Q: What is the target, and where does the binder sit?

A: The target is the 5'-deoxynucleotidase HDDC2. A 63-residue minibinder lies across a patch of its helices and loops that mixes nonpolar and charged side chains. All structures and binding effects here are computed, and none has been measured.

Q: The target sequence is: MALKDDGNVLDFMLILGNLKKNKRTGWILRGVPAPESVADHMYRMAILAMLLDEKASLDQSVPEGHPLDKNRCIKVALVHDMCEAVVGDITPYCGVSVEDKHCQEKAAMIDMCEKLQKNLADEILELYEEYENQETLEAQTVKDLDRFEMILQAYEYEVEHRREDKPQYLEEFFESTKGKFKNPQVQGWVRRLYELRQVLHSPSSKSPPAVPAGSAGNSPTSSPT

The starting binder is: SAHVKNEAERQEYLRIYRSLRVQLEAGVFPDYADNEDAPEEAKQARIESELAFVLEQIAELTQ

This is the structural model for those sequences.
């Protein structure tokens, strides 16, 4: 008799399906209509990781620096927010600290991974902990990608959902990440994004910069105010 | 919200906003903008403004 893992994998994947349904809270709280899901965010992070140049991340202050393991970055990106499938936007808190929220998220990850064969569970939990600890080059790079993907999305929303009374209504996301990018390649992407955003909000501009094909503002699920 | 198309969407948004209300009433600062190092009075002001927005959305959807 084969191990029962195929049934357990299905249970794991059914839970992960919530990532496709869970809307990103930050956009909801800013009244963005039909905002992206958590899964949408994680997917684009993984693609961004694929586009990294492993040599561009070498620390010039360390003579024997090693290249970035971008395959590891892809895995970390896909794992880092998996707990949102369980604790998403509905997790109540008893008015207790960030530490209690972290404990709930870790418990959710452990519960999900218990559905998998031990080797798979251990790998996924290791990737989750690597991101939470922020000690490896890969984890720190994925944090850069998380921040960059967020401001790229914010820019796209400012293009798609212009507000004449407050054109820079998502400025908070740009301010909170300013100066926090460490990877040189990501820093270059950030500089280019700032240039695009500056043109968008220039007094002489009436048209946004070109938006790549496939940017969709419509979601059948909703739009806030 | 004005864009809600049907009862299923209305109930989905009500669930979302009610969950956010519970968190905000408990004083939980949503770290959706990577802003955990903000001053505590700024975090509290944010919670109050977000709660006001969420309560308005719930009221709109229940009418």
């Amino acid at each position: 008799m084969a191990l029962k893992d195929d049934g357990n994998v299905l249970d794991f994947m059914l839970i992960l399906g919530n990532l496709k349904k869970n809307k990103r809270t930050g956009w909801i709280l800013r009244g963005v209509p039909a905002p992206e899901s958590v899964a949408d965010h994680m997917y684009r992070m993984a693609i961004l990781a694929m586009l990294l140049d492993e040599k561009a991340s070498l620390d010039q202050s360390v003579p024997e620096g090693h290249p970035l393991d971008k395959n590891r970055c892809i895995k970390v990106a896909l794992v880092h927010d998996m707990c949102e499938a369980v604790v998403g936007d509905i997790t109540p808190y008893c008015g207790v600290s960030v530490e209690d929220k972290h404990c709930q998220e870790k418990a959710a990850m452990i519960d999900m991974c218990e559905k998998l064969q031990k080797n798979l569970a251990d790998e996924i939990l290791e990737l989750y902990e690597e991101y939470e600890n922020q000690e490896t080059l890969e984890a720190q790079t994925v944090k850069d990608l998380d921040r960059f993907e967020m401001i790229l999305q914010a820019y796209e929303y400012e293009v798609e959902h212009r507000r004449e009374d407050k054109p820079q209504y998502l400025e908070e996301f740009f301010e909170s990440t300013k100066g926090k990018f460490k990877n040189p390649q990501v820093q270059g992407w950030v500089r280019r994004l700032y240039e695009l955003r500056q043109v968008l909000h220039s007094p002489s501009s009436k048209s946004p910069p070109a938006v790549p094909a496939g940017s969709a503002g419509n979601s059948p699920t909703s739009s806030p105010t | 919200s004005a864009h809600v198309k049907n009862e299923a969407e209305r109930q989905e948004y009500l669930r979302i906003y009610r969950s956010l209300r519970v968190q905000l009433e408990a004083g939980v600062f949503p770290d959706y903008a990577d802003n955990e190092d903000a001053p505590e009075e700024a975090k509290q002001a944010r919670i109050e403004s977000e709660l006001a927005f969420v309560l308005e959305q719930i009221a709109e959807l229940t009418q």

The first variant is H3N, at a binder loop histidine with no steady target contact. Is its predicted effect on affinity enhancing, neutral or detrimental?

A: Neutral. Asparagine finds no lasting partner either, so the start remains the running best.

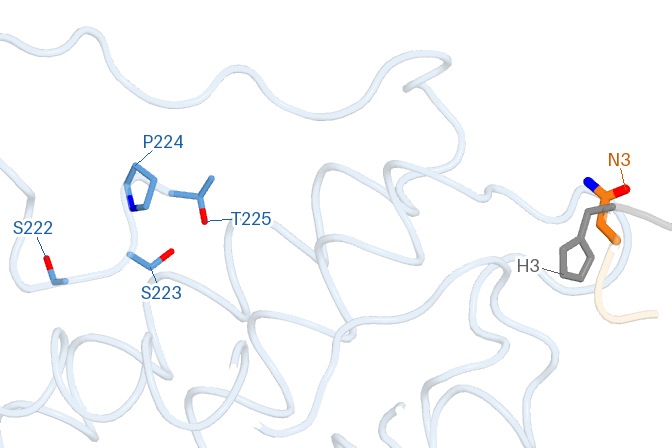
H3N near target Ser222, Ser223, Pro224 and Thr225, with the old side chain gray, the new one orange and target residues blue. In every panel, a dashed line is a polar contact in that particular model; the text follows the consensus of the predictions, so the two can differ.

Q: In binder helix 1, Glu12 forms a salt bridge with target Lys23, and Ser19 grazes target Asp89 and Ile90. How do E12Q and S19R together alter the interaction?

A: They leave the modelled interaction about the same. Gln12 only brushes target Lys21 and Lys23, and Arg19 brushes target Ile90, so the bridge seems dispensable here.

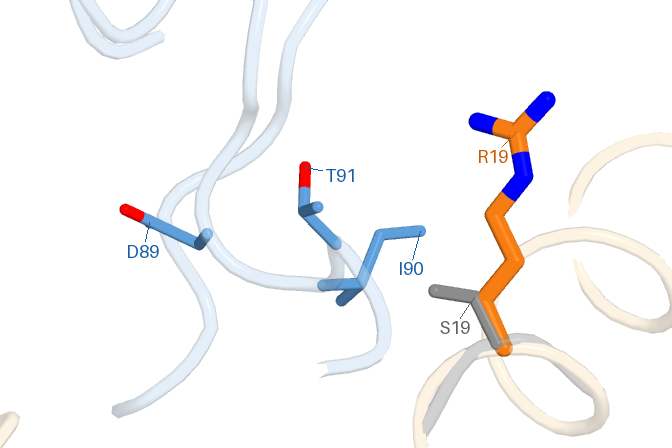
S19R beside target Asp89, Ile90 and Thr91.

Q: Ala26 in binder helix 1 just reaches target Tyr93 and Gly95. Is binding worse after A26T?

A: No, it is predicted to be better. Thr26 rests against target Tyr93 and Cys94, and its larger, branched side chain probably fills space beside that loop. Elsewhere, binder Glu50 settles against target Arg30, while binder Ala33 loses its packing with target Glu172. A26T is carried forward.

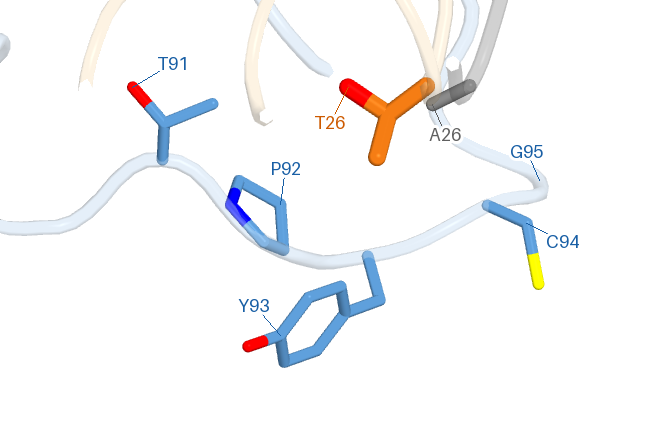
A26T beside the target loop from Thr91 to Gly95.

Q: Binder loop residue Pro30 skims target Lys101. How would you classify P30L?

A: As enhancing in the prediction, so it is kept. Leu30 only grazes target Leu29, and binder Val28 and Tyr32 lose their packing with target Lys101 and Thr25, respectively. The contacts don't explain the gain, though removing proline's backbone constraint may help the loop settle.

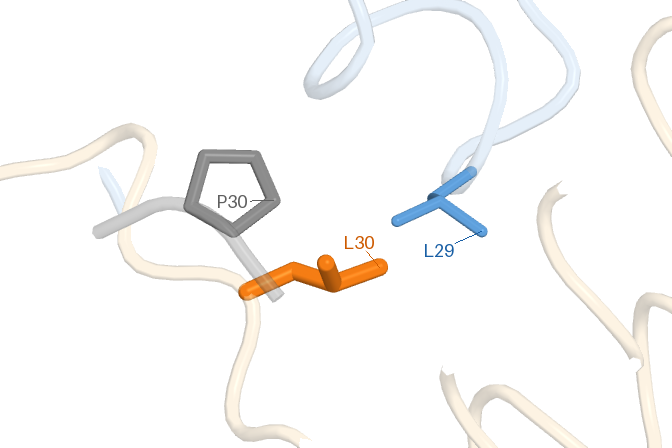
P30L near target Leu29, with the old binder laid onto the new pose.

Q: Binder His3 now touches target Pro33. Binder loop residue Tyr32 lies against target Gly26, Leu29 and Phe173 and hydrogen-bonds to Arg30. What do H3I and Y32Q do to the interaction?

A: Predicted binding hardly changes, and neither is kept. Ile3 has no steady contact, while Gln32 meets target Thr25 and Gly26 and hydrogen-bonds to the Gly26 backbone, perhaps compensating for the lost ring.

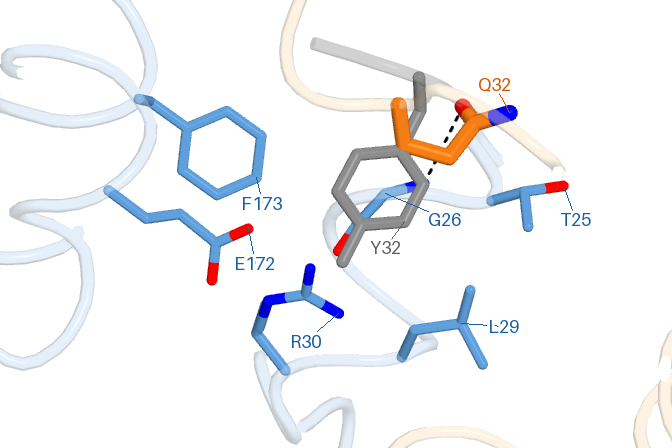
Y32Q among target Thr25, Gly26, Leu29, Arg30, Glu172 and Phe173.

Q: Binder Leu30 grazes target Leu29, and Glu48 in binder helix 2 has no regular partner. Is the design worse with L30F and E48R?

A: No, it is expected to bind about as well, so the running best stands. Phe30 lies against target Thr25 and Leu29, while Arg48 stays unengaged. The extra packing brings the pair no evident benefit.

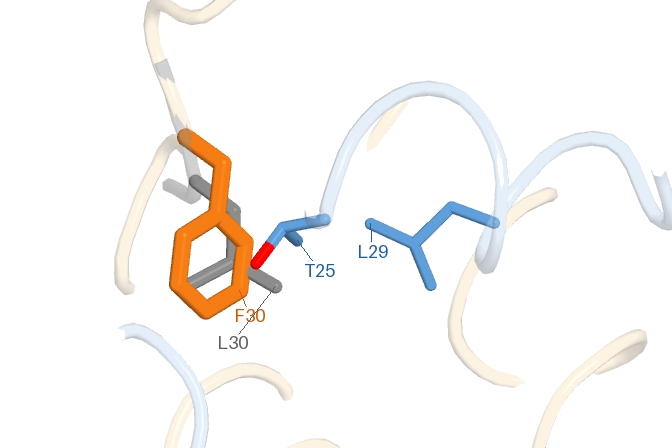
L30F beside target Thr25 and Leu29.

Q: Glu50 in binder helix 2 contacts target Leu29 and Arg30, forming a salt bridge with the latter, but sits near the like-charged target Glu172. Is E50Q enhancing, neutral or detrimental?

A: Detrimental, as computed. Gln50 keeps only the Leu29 contact, and binder Tyr32 also loses its hydrogen bond to target Arg30. Losing these polar links probably costs more than is gained by easing the repulsion.

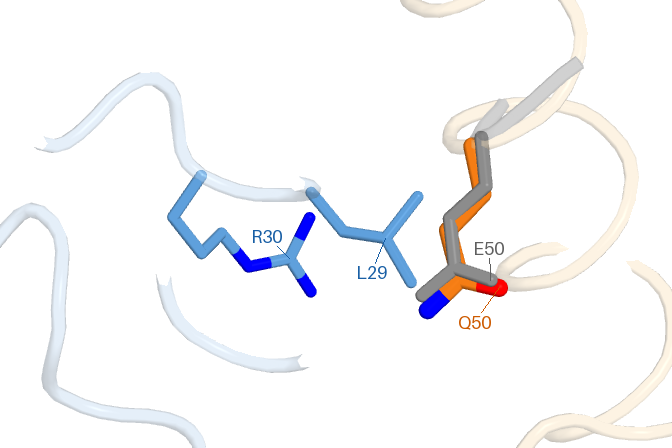
E50Q beside target Leu29 and Arg30.

Q: Tyr17 in binder helix 1 leans on target Ile28. Arg46 in binder helix 2 forms a salt bridge with target Glu172, close to the positive target Arg30. How do Y17V and R46W alter binding?

A: Predicted binding is greatly diminished, and the binder can no longer be placed reliably. Valine may be too short to cover Ile28, or tryptophan too bulky for that charged spot, but the two effects cannot be separated.

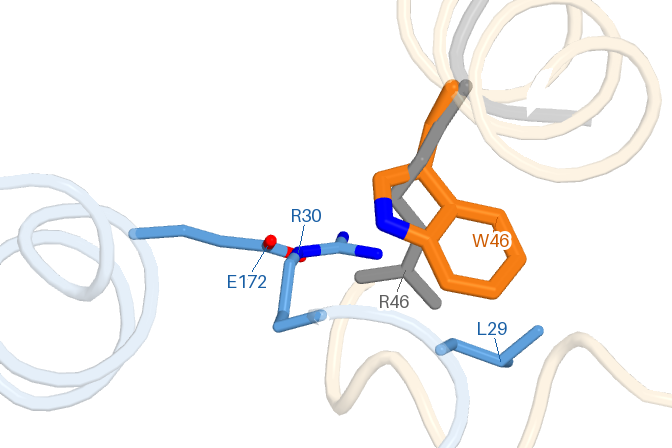
R46W near target Leu29, Arg30 and Glu172, with the variant laid onto the earlier design's pose.

Q: H3A removes the binder ring that rests on target Pro33. Does it bind worse than the running best?

A: No, about the same in the model. Ala3 scarcely reaches Pro33, suggesting that this contact contributes little.

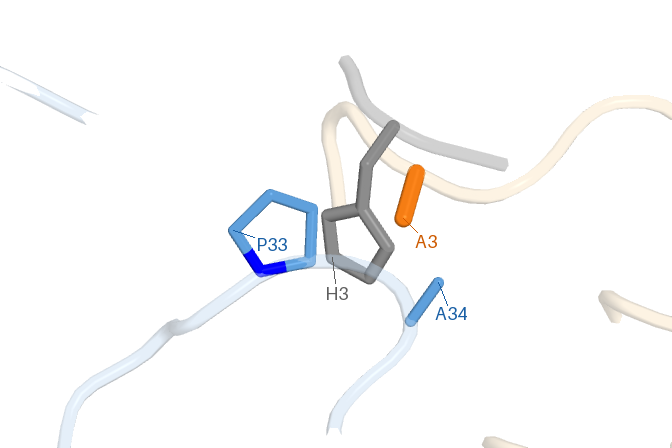
H3A beside target Pro33 and Ala34.

Q: Tyr13 in binder helix 1 lies along target Lys23, and binder Glu50 pairs with target Arg30. How would you classify Y13R with E50N?

A: Neutral for predicted affinity. Arg13 has no stable contact, and binder His3 and Glu12 lose their links to target Pro33 and Lys23. Asn50 still touches target Leu29 and hydrogen-bonds to Arg30, which may stand in for the salt bridge.

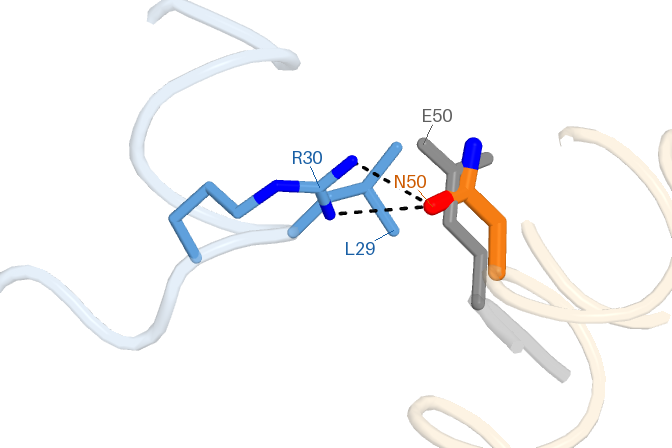
E50N beside target Leu29 and Arg30.

Q: How does H3D, which puts an acid in place of the binder histidine on target Pro33, alter the interaction?

A: The computed interaction is essentially unaltered. Asp3 makes no lasting contact, again suggesting a tolerant position.

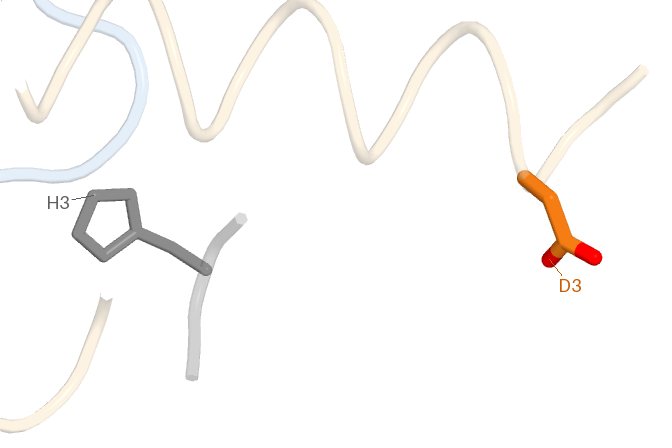
H3D with the old binder laid onto the new pose and no target residue close enough to draw.

Q: Y13E replaces the binder tyrosine lying along target Lys23. Is this a worse binder?

A: Yes, it is predicted to bind worse. Glu13 finds no steady partner, and binder His3 and Glu12 again lose their contacts. The Arg13 variant tolerates those same losses, so they don't explain the result. An added negative charge beside binder Glu12 may matter, although the Arg13 variant also carries E50N.

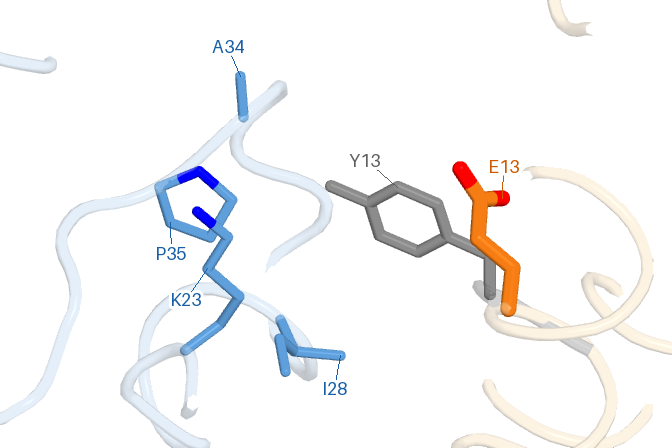
Y13E near target Lys23, Ile28, Ala34 and Pro35.

Q: Binder Tyr32 touches target Gly26, Leu29, Arg30 and Phe173, while binder Arg46 pairs with target Glu172 near Arg30. Are Y32I and R46Q together enhancing, neutral or detrimental?

A: Enhancing, by prediction, and both join the running best. Ile32 fits against target Thr25, Gly26, Leu29 and Phe173, while Gln46 only skims target Arg30 and Glu172. Binder Asp34 gains a salt bridge to target Lys143, and binder Val22 and Asn35 meet target Cys94 and Ser176. A compact hydrophobic side chain may suit this patch, and glutamine may relieve repulsion from Arg30, but neither mutation can be credited alone.

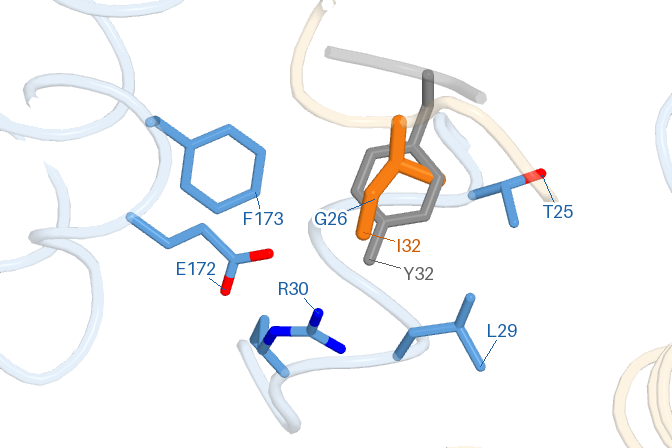
Y32I among target Thr25, Gly26, Leu29, Arg30, Glu172 and Phe173.

Q: Binder loop residue Ala33 touches target Phe173, and its backbone hydrogen-bonds to target Ser176. What does A33S do to the interaction?

A: Modelled binding stays much the same, so alanine remains. Serine preserves both contacts, probably because it is also small and the hydrogen bond uses the backbone.

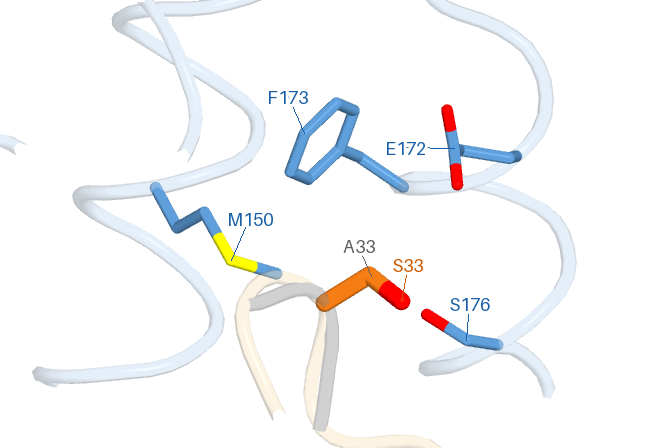
A33S near target Met150, Glu172, Phe173 and Ser176.

Q: Phe53 in binder helix 2 covers target Leu29 and Gly31. Is the binder worse after F53Q?

A: Yes, predicted binding is far worse. Gln53 hardly reaches Leu29, and the binder shifts, losing its hold on target Lys23 and Cys94 while meeting Val87, Ile90 and Gln104. The ring likely provides a hydrophobic anchor that a flexible, polar amide cannot replace.

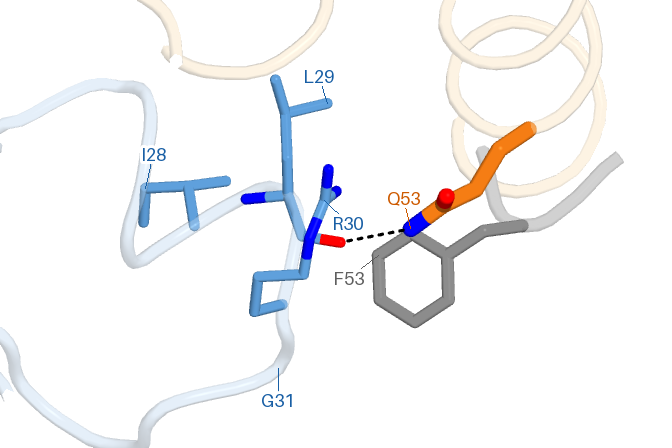
F53Q beside target Ile28, Leu29, Arg30 and Gly31.

Q: Binder Ser19 now hydrogen-bonds to the backbone of target Ile90, and binder Glu50 still pairs with target Arg30. How would you classify S19N with E50D?

A: Neutral in the prediction. Asn19 only brushes target Ile90, Thr91 and Pro92. Asp50 retains the packing with target Leu29 and the bridge to Arg30, so a shorter acid appears sufficient.

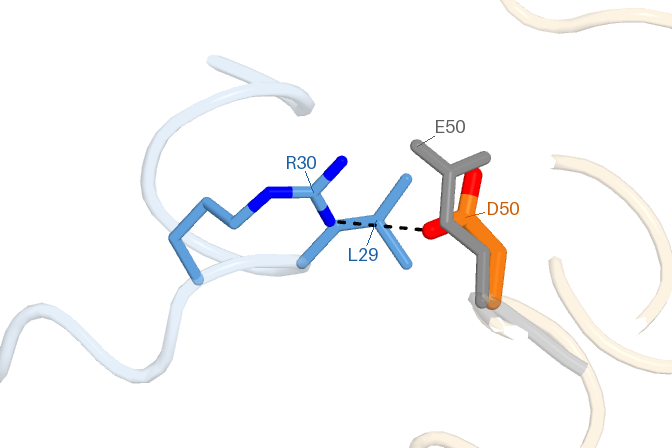
E50D beside target Leu29 and Arg30.

Q: Ala45 in binder helix 2 has no steady contact, whereas binder Glu50 engages target Leu29 and Arg30. How do A45E and E50N alter the interaction?

A: They leave predicted binding about level, and neither is kept. Glu45 stays unengaged. Asn50 touches target Leu29 and hydrogen-bonds to Arg30, while binder Gln46 gains a hydrogen bond to target Glu172. Again, an uncharged link to Arg30 seems adequate.

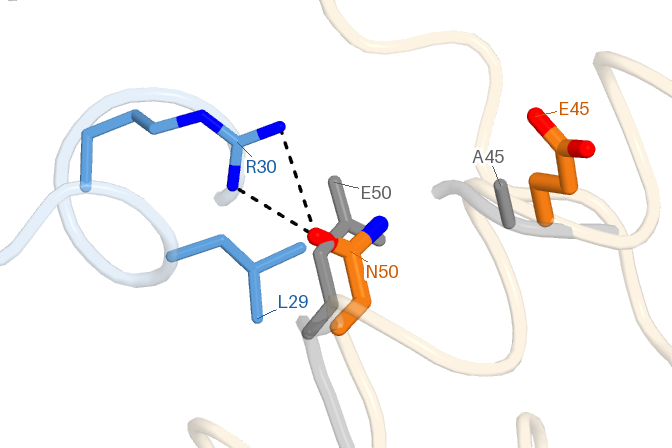
E50N and A45E with target Leu29 and Arg30.

Q: Which design is best overall?

A: The one carrying A26T, P30L, Y32I and R46Q. It is predicted to bind far better than the start, with a confidently modelled interface. Its sequence is: SAHVKNEAERQEYLRIYRSLRVQLETGVFLDIADNEDAPEEAKQAQIESELAFVLEQIAELTQ

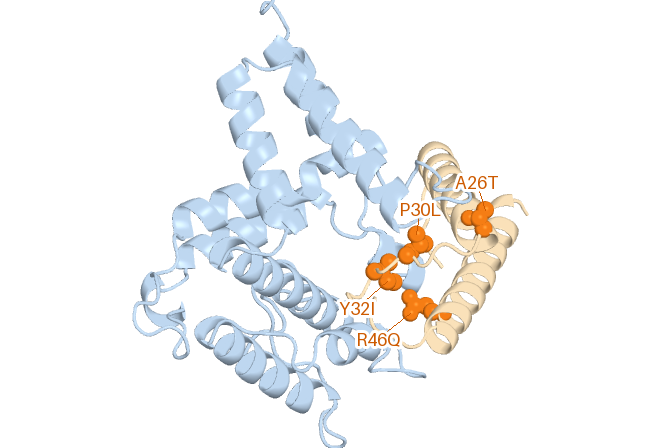
The final complex, with the target pale blue, the binder pale orange and side chains that differ from the start as orange spheres.

Q: What does this target want from a binder?

A: The predictions favor nonpolar cover over target Thr25, Ile28 and Leu29, supplied by binder Ile16, Tyr17, Leu20, Ile32 and Phe53, with the clearest evidence for the ring at 53. They also favor threonine at binder position 26, leucine over proline at 30, and Ile32 paired with an uncharged Gln46.

Around that core, binder position 50 does best with a polar link to target Arg30, which glutamate, aspartate and asparagine each provide. A small residue at binder position 33 fits against target Phe173. Binder Asp34 forms salt bridges with target Lys143, Arg147 and Lys180, suggesting that an acid belongs there, though no variant tests it. Binder position 3 tolerates varied chemistry.

The predictions disfavor glutamine at binder position 50 or 53, glutamate at 13, and the combination of Val17 with Trp46.